Student: The target is a DUF2141 domain-containing protein from Bacteroidota: MQTVLTYLALLLTTWFLGAQNSVAVTITGFDSNNGNVKIGLYNSEDSFLKSPFKAATKPVVGEKVQITFTNIPEGVYAISVFHDEDADHIFDMYLGLLPAEDYGTSNNAFNPFGPPQWKNAVFEVGTGDVVQQEIRIR

The starting binder is a nanobody: QVQLVESGGGLVQPGGSLRLSCAASGFSFEDSDMTWVRQAPGKGPEWIAVIYTLGDVYRTDSTKGRFTISRDNAKNTLYLQMTSLKPEDTALYYCAKLDFFQWRPEYRGPGTQVTVSS

In silico complex, binder last:
Amino acid sequence: MQTVLTYLALLLTTWFLGAQNSVAVTITGFDSNNGNVKIGLYNSEDSFLKSPFKAATKPVVGEKVQITFTNIPEGVYAISVFHDEDADHIFDMYLGLLPAEDYGTSNNAFNPFGPPQWKNAVFEVGTGDVVQQEIRIR
Amino acid sequence: QVQLVESGGGLVQPGGSLRLSCAASGFSFEDSDMTWVRQAPGKGPEWIAVIYTLGDVYRTDSTKGRFTISRDNAKNTLYLQMTSLKPEDTALYYCAKLDFFQWRPEYRGPGTQVTVSS
């Protein structure tokens, strides 16, 4: 009885502590200070560039944008960023294709022959990590 | 299932105030850009304001700073504080979740009617 309760308590404690990691993103290379940058954090190859696990939108106000995703579980991730230079046309945006000039990914994993690939953009988040990703939009 | 339910509309005299609420469920509210849109009879939809995931706000000039958008991520609730209301503010007001990639409304609520009249 007591041994089972001890294991359950340890499992709950471990689960809680593992949810405290962070991913800090610094984005540069903007062509203009207009509009917003949209940042997606993906936790699987199947979701990459399709369905973010976490997302953020931030106005561009200078040469760089910084955001931090907190409470990120341990695992493998990738990041996409894109610059929407015309915030006035929010209702006019179409299917999200990522032009090479206004797009960036984790690890700066540019693909001159097509969309970014998950295998080149992935990075790991371990226990207690504050992972830094510096992404240049091209 | 995604749900957005607006409340707080009603009949108000010119110069009055109303606070609209939008209760959200079925999606990650804190990871979503949210917006208020209004539609007056016989007119197309009019964008009023957007609030981004991190709290930054964009507003149209048409409300001249009389309307304030805000969010409470702990309650999964979006707000629109309206002041100095005018008869031309009479419309159906609805909230919407913006799509991450296309950045257009992908889910909206049924709306709450605001009528400004003597």

Numbering runs sequentially along each chain, without an antibody scheme. Where do the two meet?

Tutor: Mainly along the target's strands and neighbouring loops. The binder's E30 and D31 form salt bridges with target K54, and its D33 with target K38. CDR2 lies against target N36, T57 and P59, CDR3 covers target P52 and F82, and framework W47 rests on target I90 and F91. All structures and binding effects here, however plausible, are computed rather than measured.

Student: The binder's F101, in CDR3, rests against target Y42, L49, K50 and P52. Does F to W at position 101 impair predicted binding?

Tutor: Yes, severely. The variant has no reliable placement on the target, so its contacts are unknown. The larger indole may not fit the space these residues leave. The starting design remains our baseline.

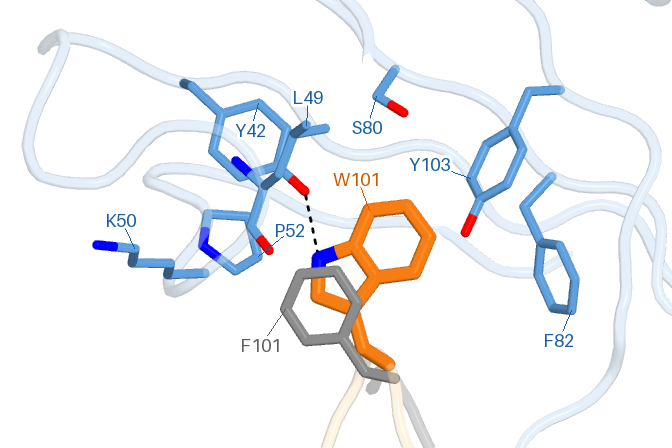
F to W at position 101, with the old side chain gray, the new one orange, and target residues including Y42, L49, K50 and P52 blue. Dashes in these pictures mark polar contacts in a single prediction; some don't hold up in repeat predictions, and the text doesn't count them.

Student: In CDR1, D31 lies against target K54, pairs with its charge and hydrogen-bonds to the backbone of target A55. Is D to G at position 31 likely to be harmful?

Tutor: Yes, it is predicted to be very harmful, and no dependable complex emerges. Glycine removes the charge facing the lysine and may also loosen the loop.

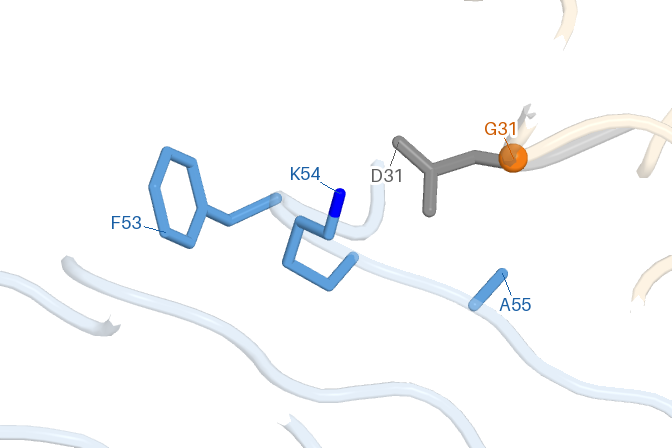
D to G at position 31, laid onto the baseline's pose beside target F53, K54 and A55.

Student: Y58, in CDR2, only grazes target D88. Would one anticipate weaker binding with Y to R at position 58?

Tutor: No, much better binding is predicted, and this becomes the baseline. R58 forms a salt bridge with target D88, although the binder's P105 loses contact with target F91. Turning a marginal contact into a charge pair probably explains the gain.

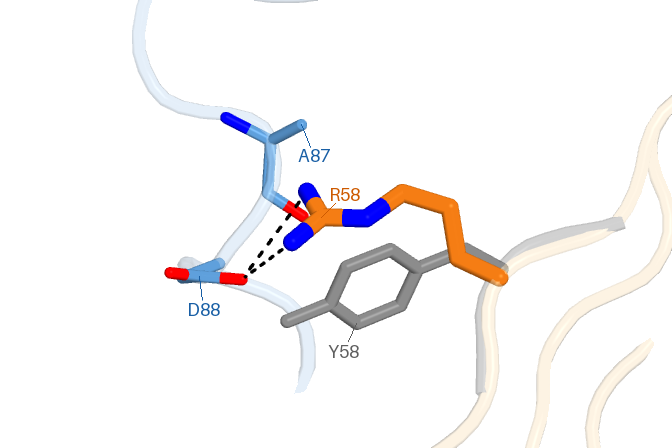
Y to R at position 58, with target A87 and D88.

Student: T53, also in CDR2, touches target A56 and hydrogen-bonds to the backbone of target T57. Does T to F at position 53 impair binding?

Tutor: Yes, predicted binding falls sharply, with no trustworthy pose. A phenyl ring is probably too bulky so close to the target's strand, and it has no hydroxyl to offer.

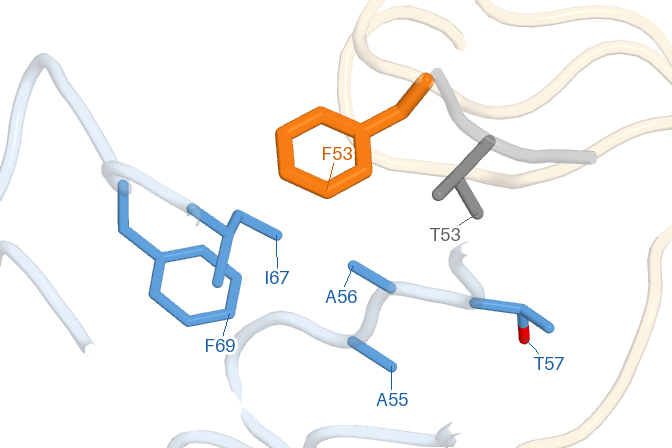
T to F at position 53, with target A55, A56, T57, I67 and F69.

Student: The binder's L98, in CDR3, just brushes target I90. Is L to D at position 98 likely to hurt?

Tutor: Yes, the predicted loss is large, and the binder finds no convincing position. So light a contact hardly explains that. Perhaps a charge is poorly tolerated in these nonpolar surroundings, or leucine supports the loop's shape.

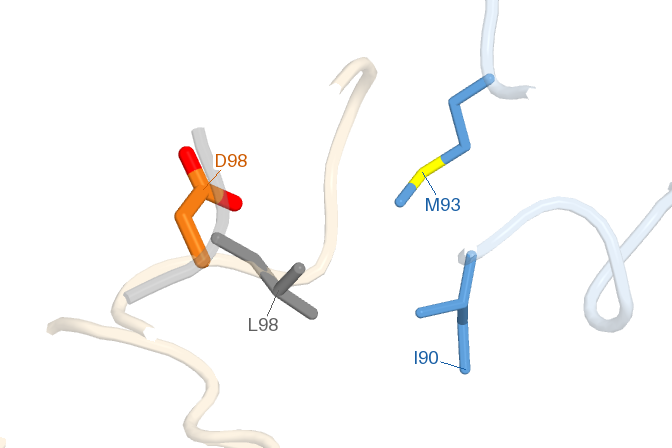
L to D at position 98, laid onto the baseline's pose near target I90 and M93.

Student: Would one anticipate weaker binding from L to G at position 98, which removes that side chain beside target I90 without adding charge?

Tutor: Yes, far weaker binding is predicted, again without a reliable pose. Charge alone therefore cannot explain both results. Leucine's bulk may help hold CDR3 in its binding shape.

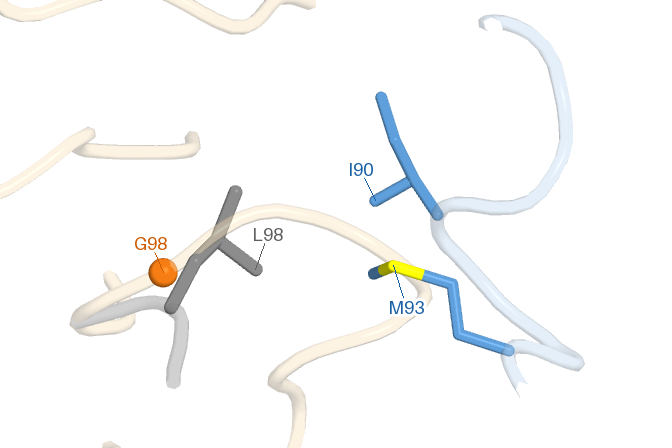
L to G at position 98, laid onto the baseline's pose near target I90 and M93.

Student: In the baseline, CDR3's W103 lies against target K38, T57 and I90. Does W to N at position 103 impair binding?

Tutor: No, it improves predicted binding and is carried forward. N103 hydrogen-bonds to target D84. The binder's R58 also gains hydrogen bonds to target N36 and the backbone of G35, while its Y52 loses contact with target P59. A small polar group seems to suit this charged patch better than a broad ring.

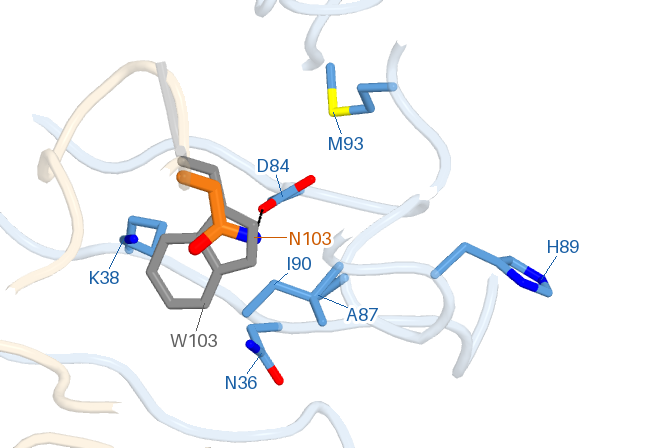
W to N at position 103, with target residues including N36, K38, D84 and I90.

Student: Back at the binder's L98, with its light touch on target I90, is L to I at position 98 likely to be harmful?

Tutor: Yes, it is predicted to bind less well. I98 makes no consistent target contact, and the binder's V50 comes away from target I90, though its N103 gains a hydrogen bond to target K38. Isoleucine is just as large but branches nearer the backbone, so shape appears to matter too.

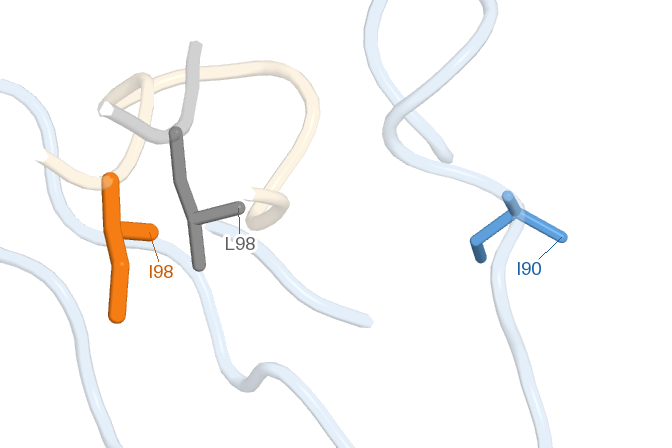
L to I at position 98, with target I90.

Student: CDR3's F100 nestles among target K38, I39, P52, A55 and F82, and its backbone hydrogen-bonds to that lysine. Would one anticipate weaker binding with F to I at position 100?

Tutor: Yes, much weaker binding is expected, and the complex cannot be modelled with confidence. Isoleucine is still hydrophobic, but probably cannot fill this space as a flat ring does.

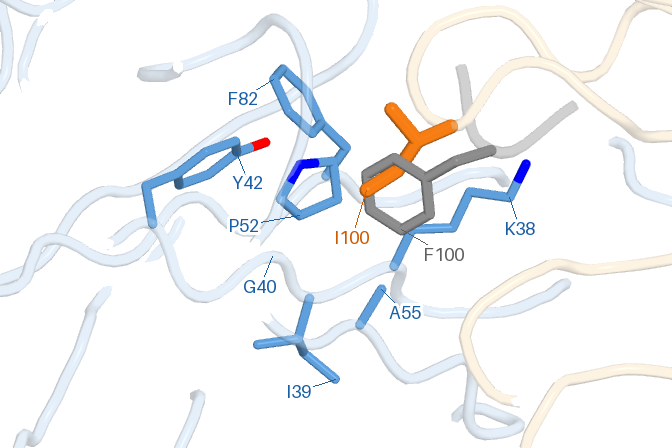
F to I at position 100, with target residues including K38, I39, P52, A55 and F82.

Student: The binder's V50, in CDR2, sits against target I90. Does V to A at position 50 impair binding?

Tutor: No, predicted binding improves, and this variant becomes the baseline. A50 only skims target I90, so added contact is not the explanation. A smaller side chain may let the surrounding surfaces settle together more easily.

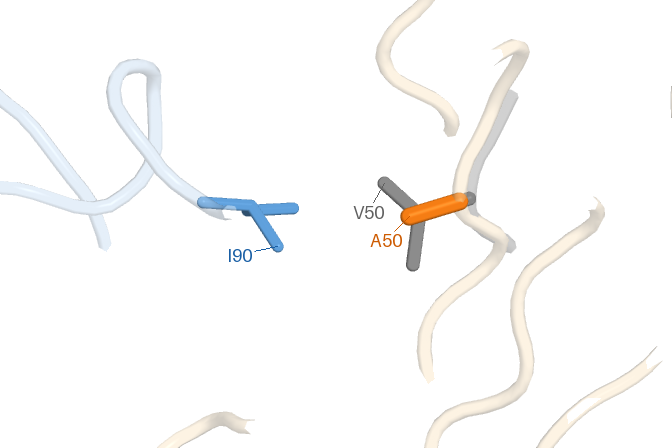
V to A at position 50, with target I90.

Student: Q102, in CDR3, has no lasting contact with the target. Is Q to T at position 102 likely to be harmful?

Tutor: No, it is predicted to be about neutral, and the baseline keeps glutamine. T102 has no stable partner either, which probably explains the tolerance. The binder's N103 gains a hydrogen bond to target K38, without evident benefit.

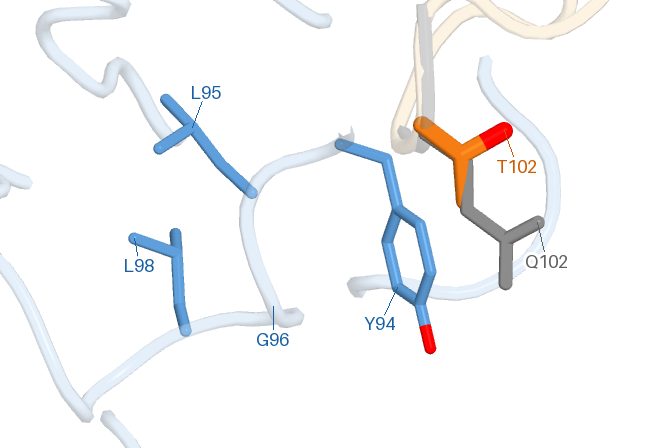
Q to T at position 102, with target Y94, L95, G96 and L98.

Student: CDR2's Y52 lies against target N36 and T57 and hydrogen-bonds to the former. Would one anticipate weaker binding with Y to M at position 52?

Tutor: Yes, far weaker binding is predicted. M52 keeps only the contact with target T57, and the binder's D56 loses a salt bridge to target K58. New contacts from binder L54 to target K58 and binder N103 to target K38 do not compensate. A flexible chain seems a poor substitute for a ring and hydroxyl against target N36.

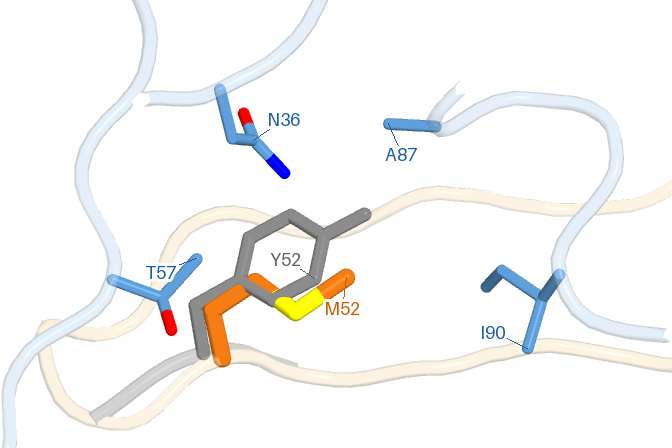
Y to M at position 52, with target N36, T57, A87 and I90.

Student: Consider the binder's F100 again, enclosed by target K38, I39, P52, A55 and F82. Does F to D at position 100 impair binding?

Tutor: Yes, predicted binding is greatly impaired, and no credible pose results. Despite the nearby lysine, this pocket is largely nonpolar. Aspartate probably leaves it underfilled and pays a price for shedding water.

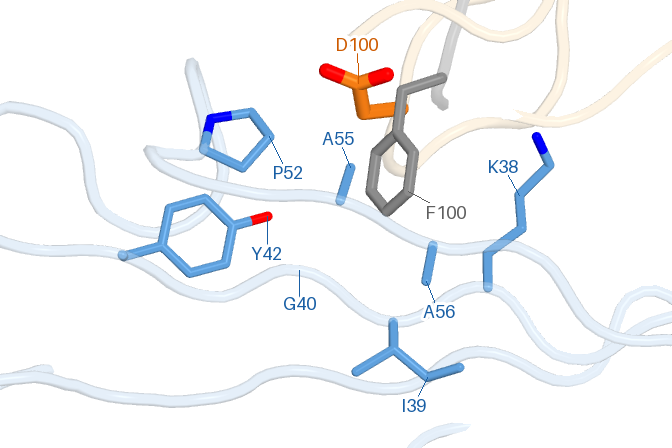
F to D at position 100, with target residues including K38, I39, P52 and A55.

Student: Is Y to F at position 52 likely to be harmful? It keeps the ring that meets target N36 and T57 and removes the hydroxyl.

Tutor: Yes, weaker binding is expected. F52 still touches both residues but loses the hydrogen bond to target N36. Together with the larger loss for methionine, this suggests that ring and hydroxyl each contribute.

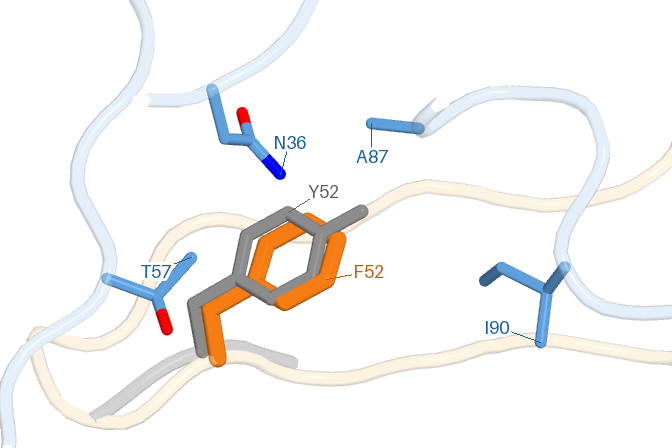
Y to F at position 52, with target N36, T57, A87 and I90.

Student: The binder's N103 hydrogen-bonds to target D84. Would one anticipate weaker binding with N to Y at position 103?

Tutor: Yes, predicted binding drops. The new tyrosine leans on target K38 and M93 but gives up the bond to target D84. As with tryptophan, aromatic contact seems worth less here than a well-placed amide.

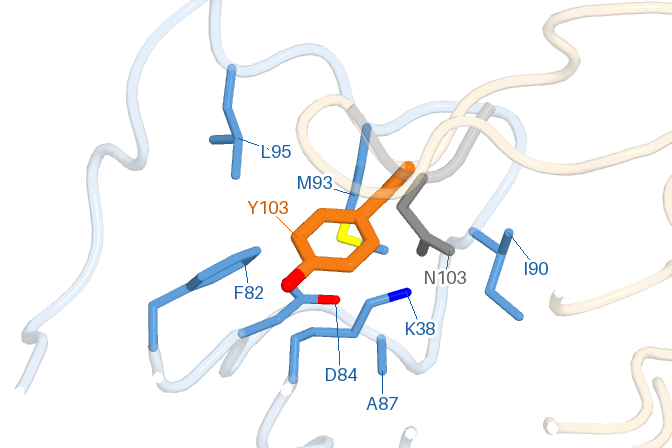
N to Y at position 103, with target residues including K38, D84 and M93.

Student: The binder's A50 scarcely reaches target I90. Does A to L at position 50 impair binding?

Tutor: Yes, modelled binding is impaired. Yet L50 presses against target I90, binder D31 gains contact with target A55, and binder N103 hydrogen-bonds to target K38. These gains do not explain a loss. Crowding is plausible, since alanine also outperforms valine.

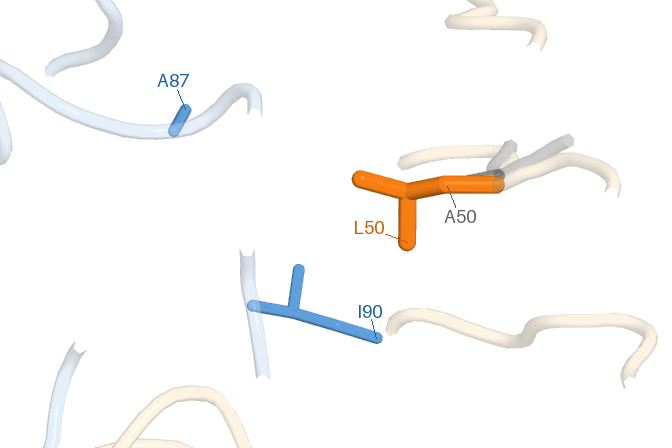
A to L at position 50, with target A87 and I90.

Student: Which design comes out best overall?

Tutor: The one combining Y to R at position 58, W to N at position 103 and V to A at position 50. It has a confidently modelled interface and is predicted to bind far better than the start: QVQLVESGGGLVQPGGSLRLSCAASGFSFEDSDMTWVRQAPGKGPEWIAAIYTLGDVRRTDSTKGRFTISRDNAKNTLYLQMTSLKPEDTALYYCAKLDFFQNRPEYRGPGTQVTVSS

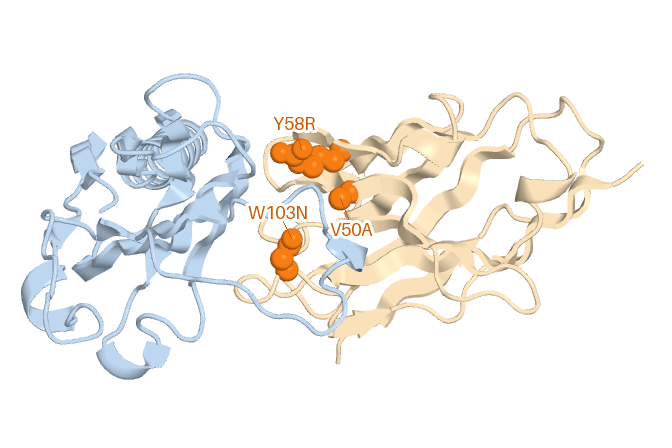
The whole final complex, with the target pale blue, the binder pale orange and the side chains that differ from the start as orange spheres.

Student: So what does this target want from a binder?

Tutor: The predictions favor phenylalanines at binder positions 100 and 101, against the patch around target P52 and F82. Along the strands they favor acidic D31 facing target K54, the ring and hydroxyl of Y52 at target N36, and compact T53 beside target T57. Leucine is preferred at binder position 98 despite its slight contact, possibly as loop support.

They also favor a small residue at binder position 50, a small hydrogen-bonding one at 103 facing target D84, and arginine at 58. That arginine's salt bridge and hydrogen bonds are not among the final model's contacts, so its exact role is uncertain. Binder position 102 accepts either glutamine or threonine.

In the binder, the predictions argue against extra bulk at 50, 53 and 101, aromatic rings at 103, and giving up the charge at 31, the leucine at 98 or the rings at 52 and 100.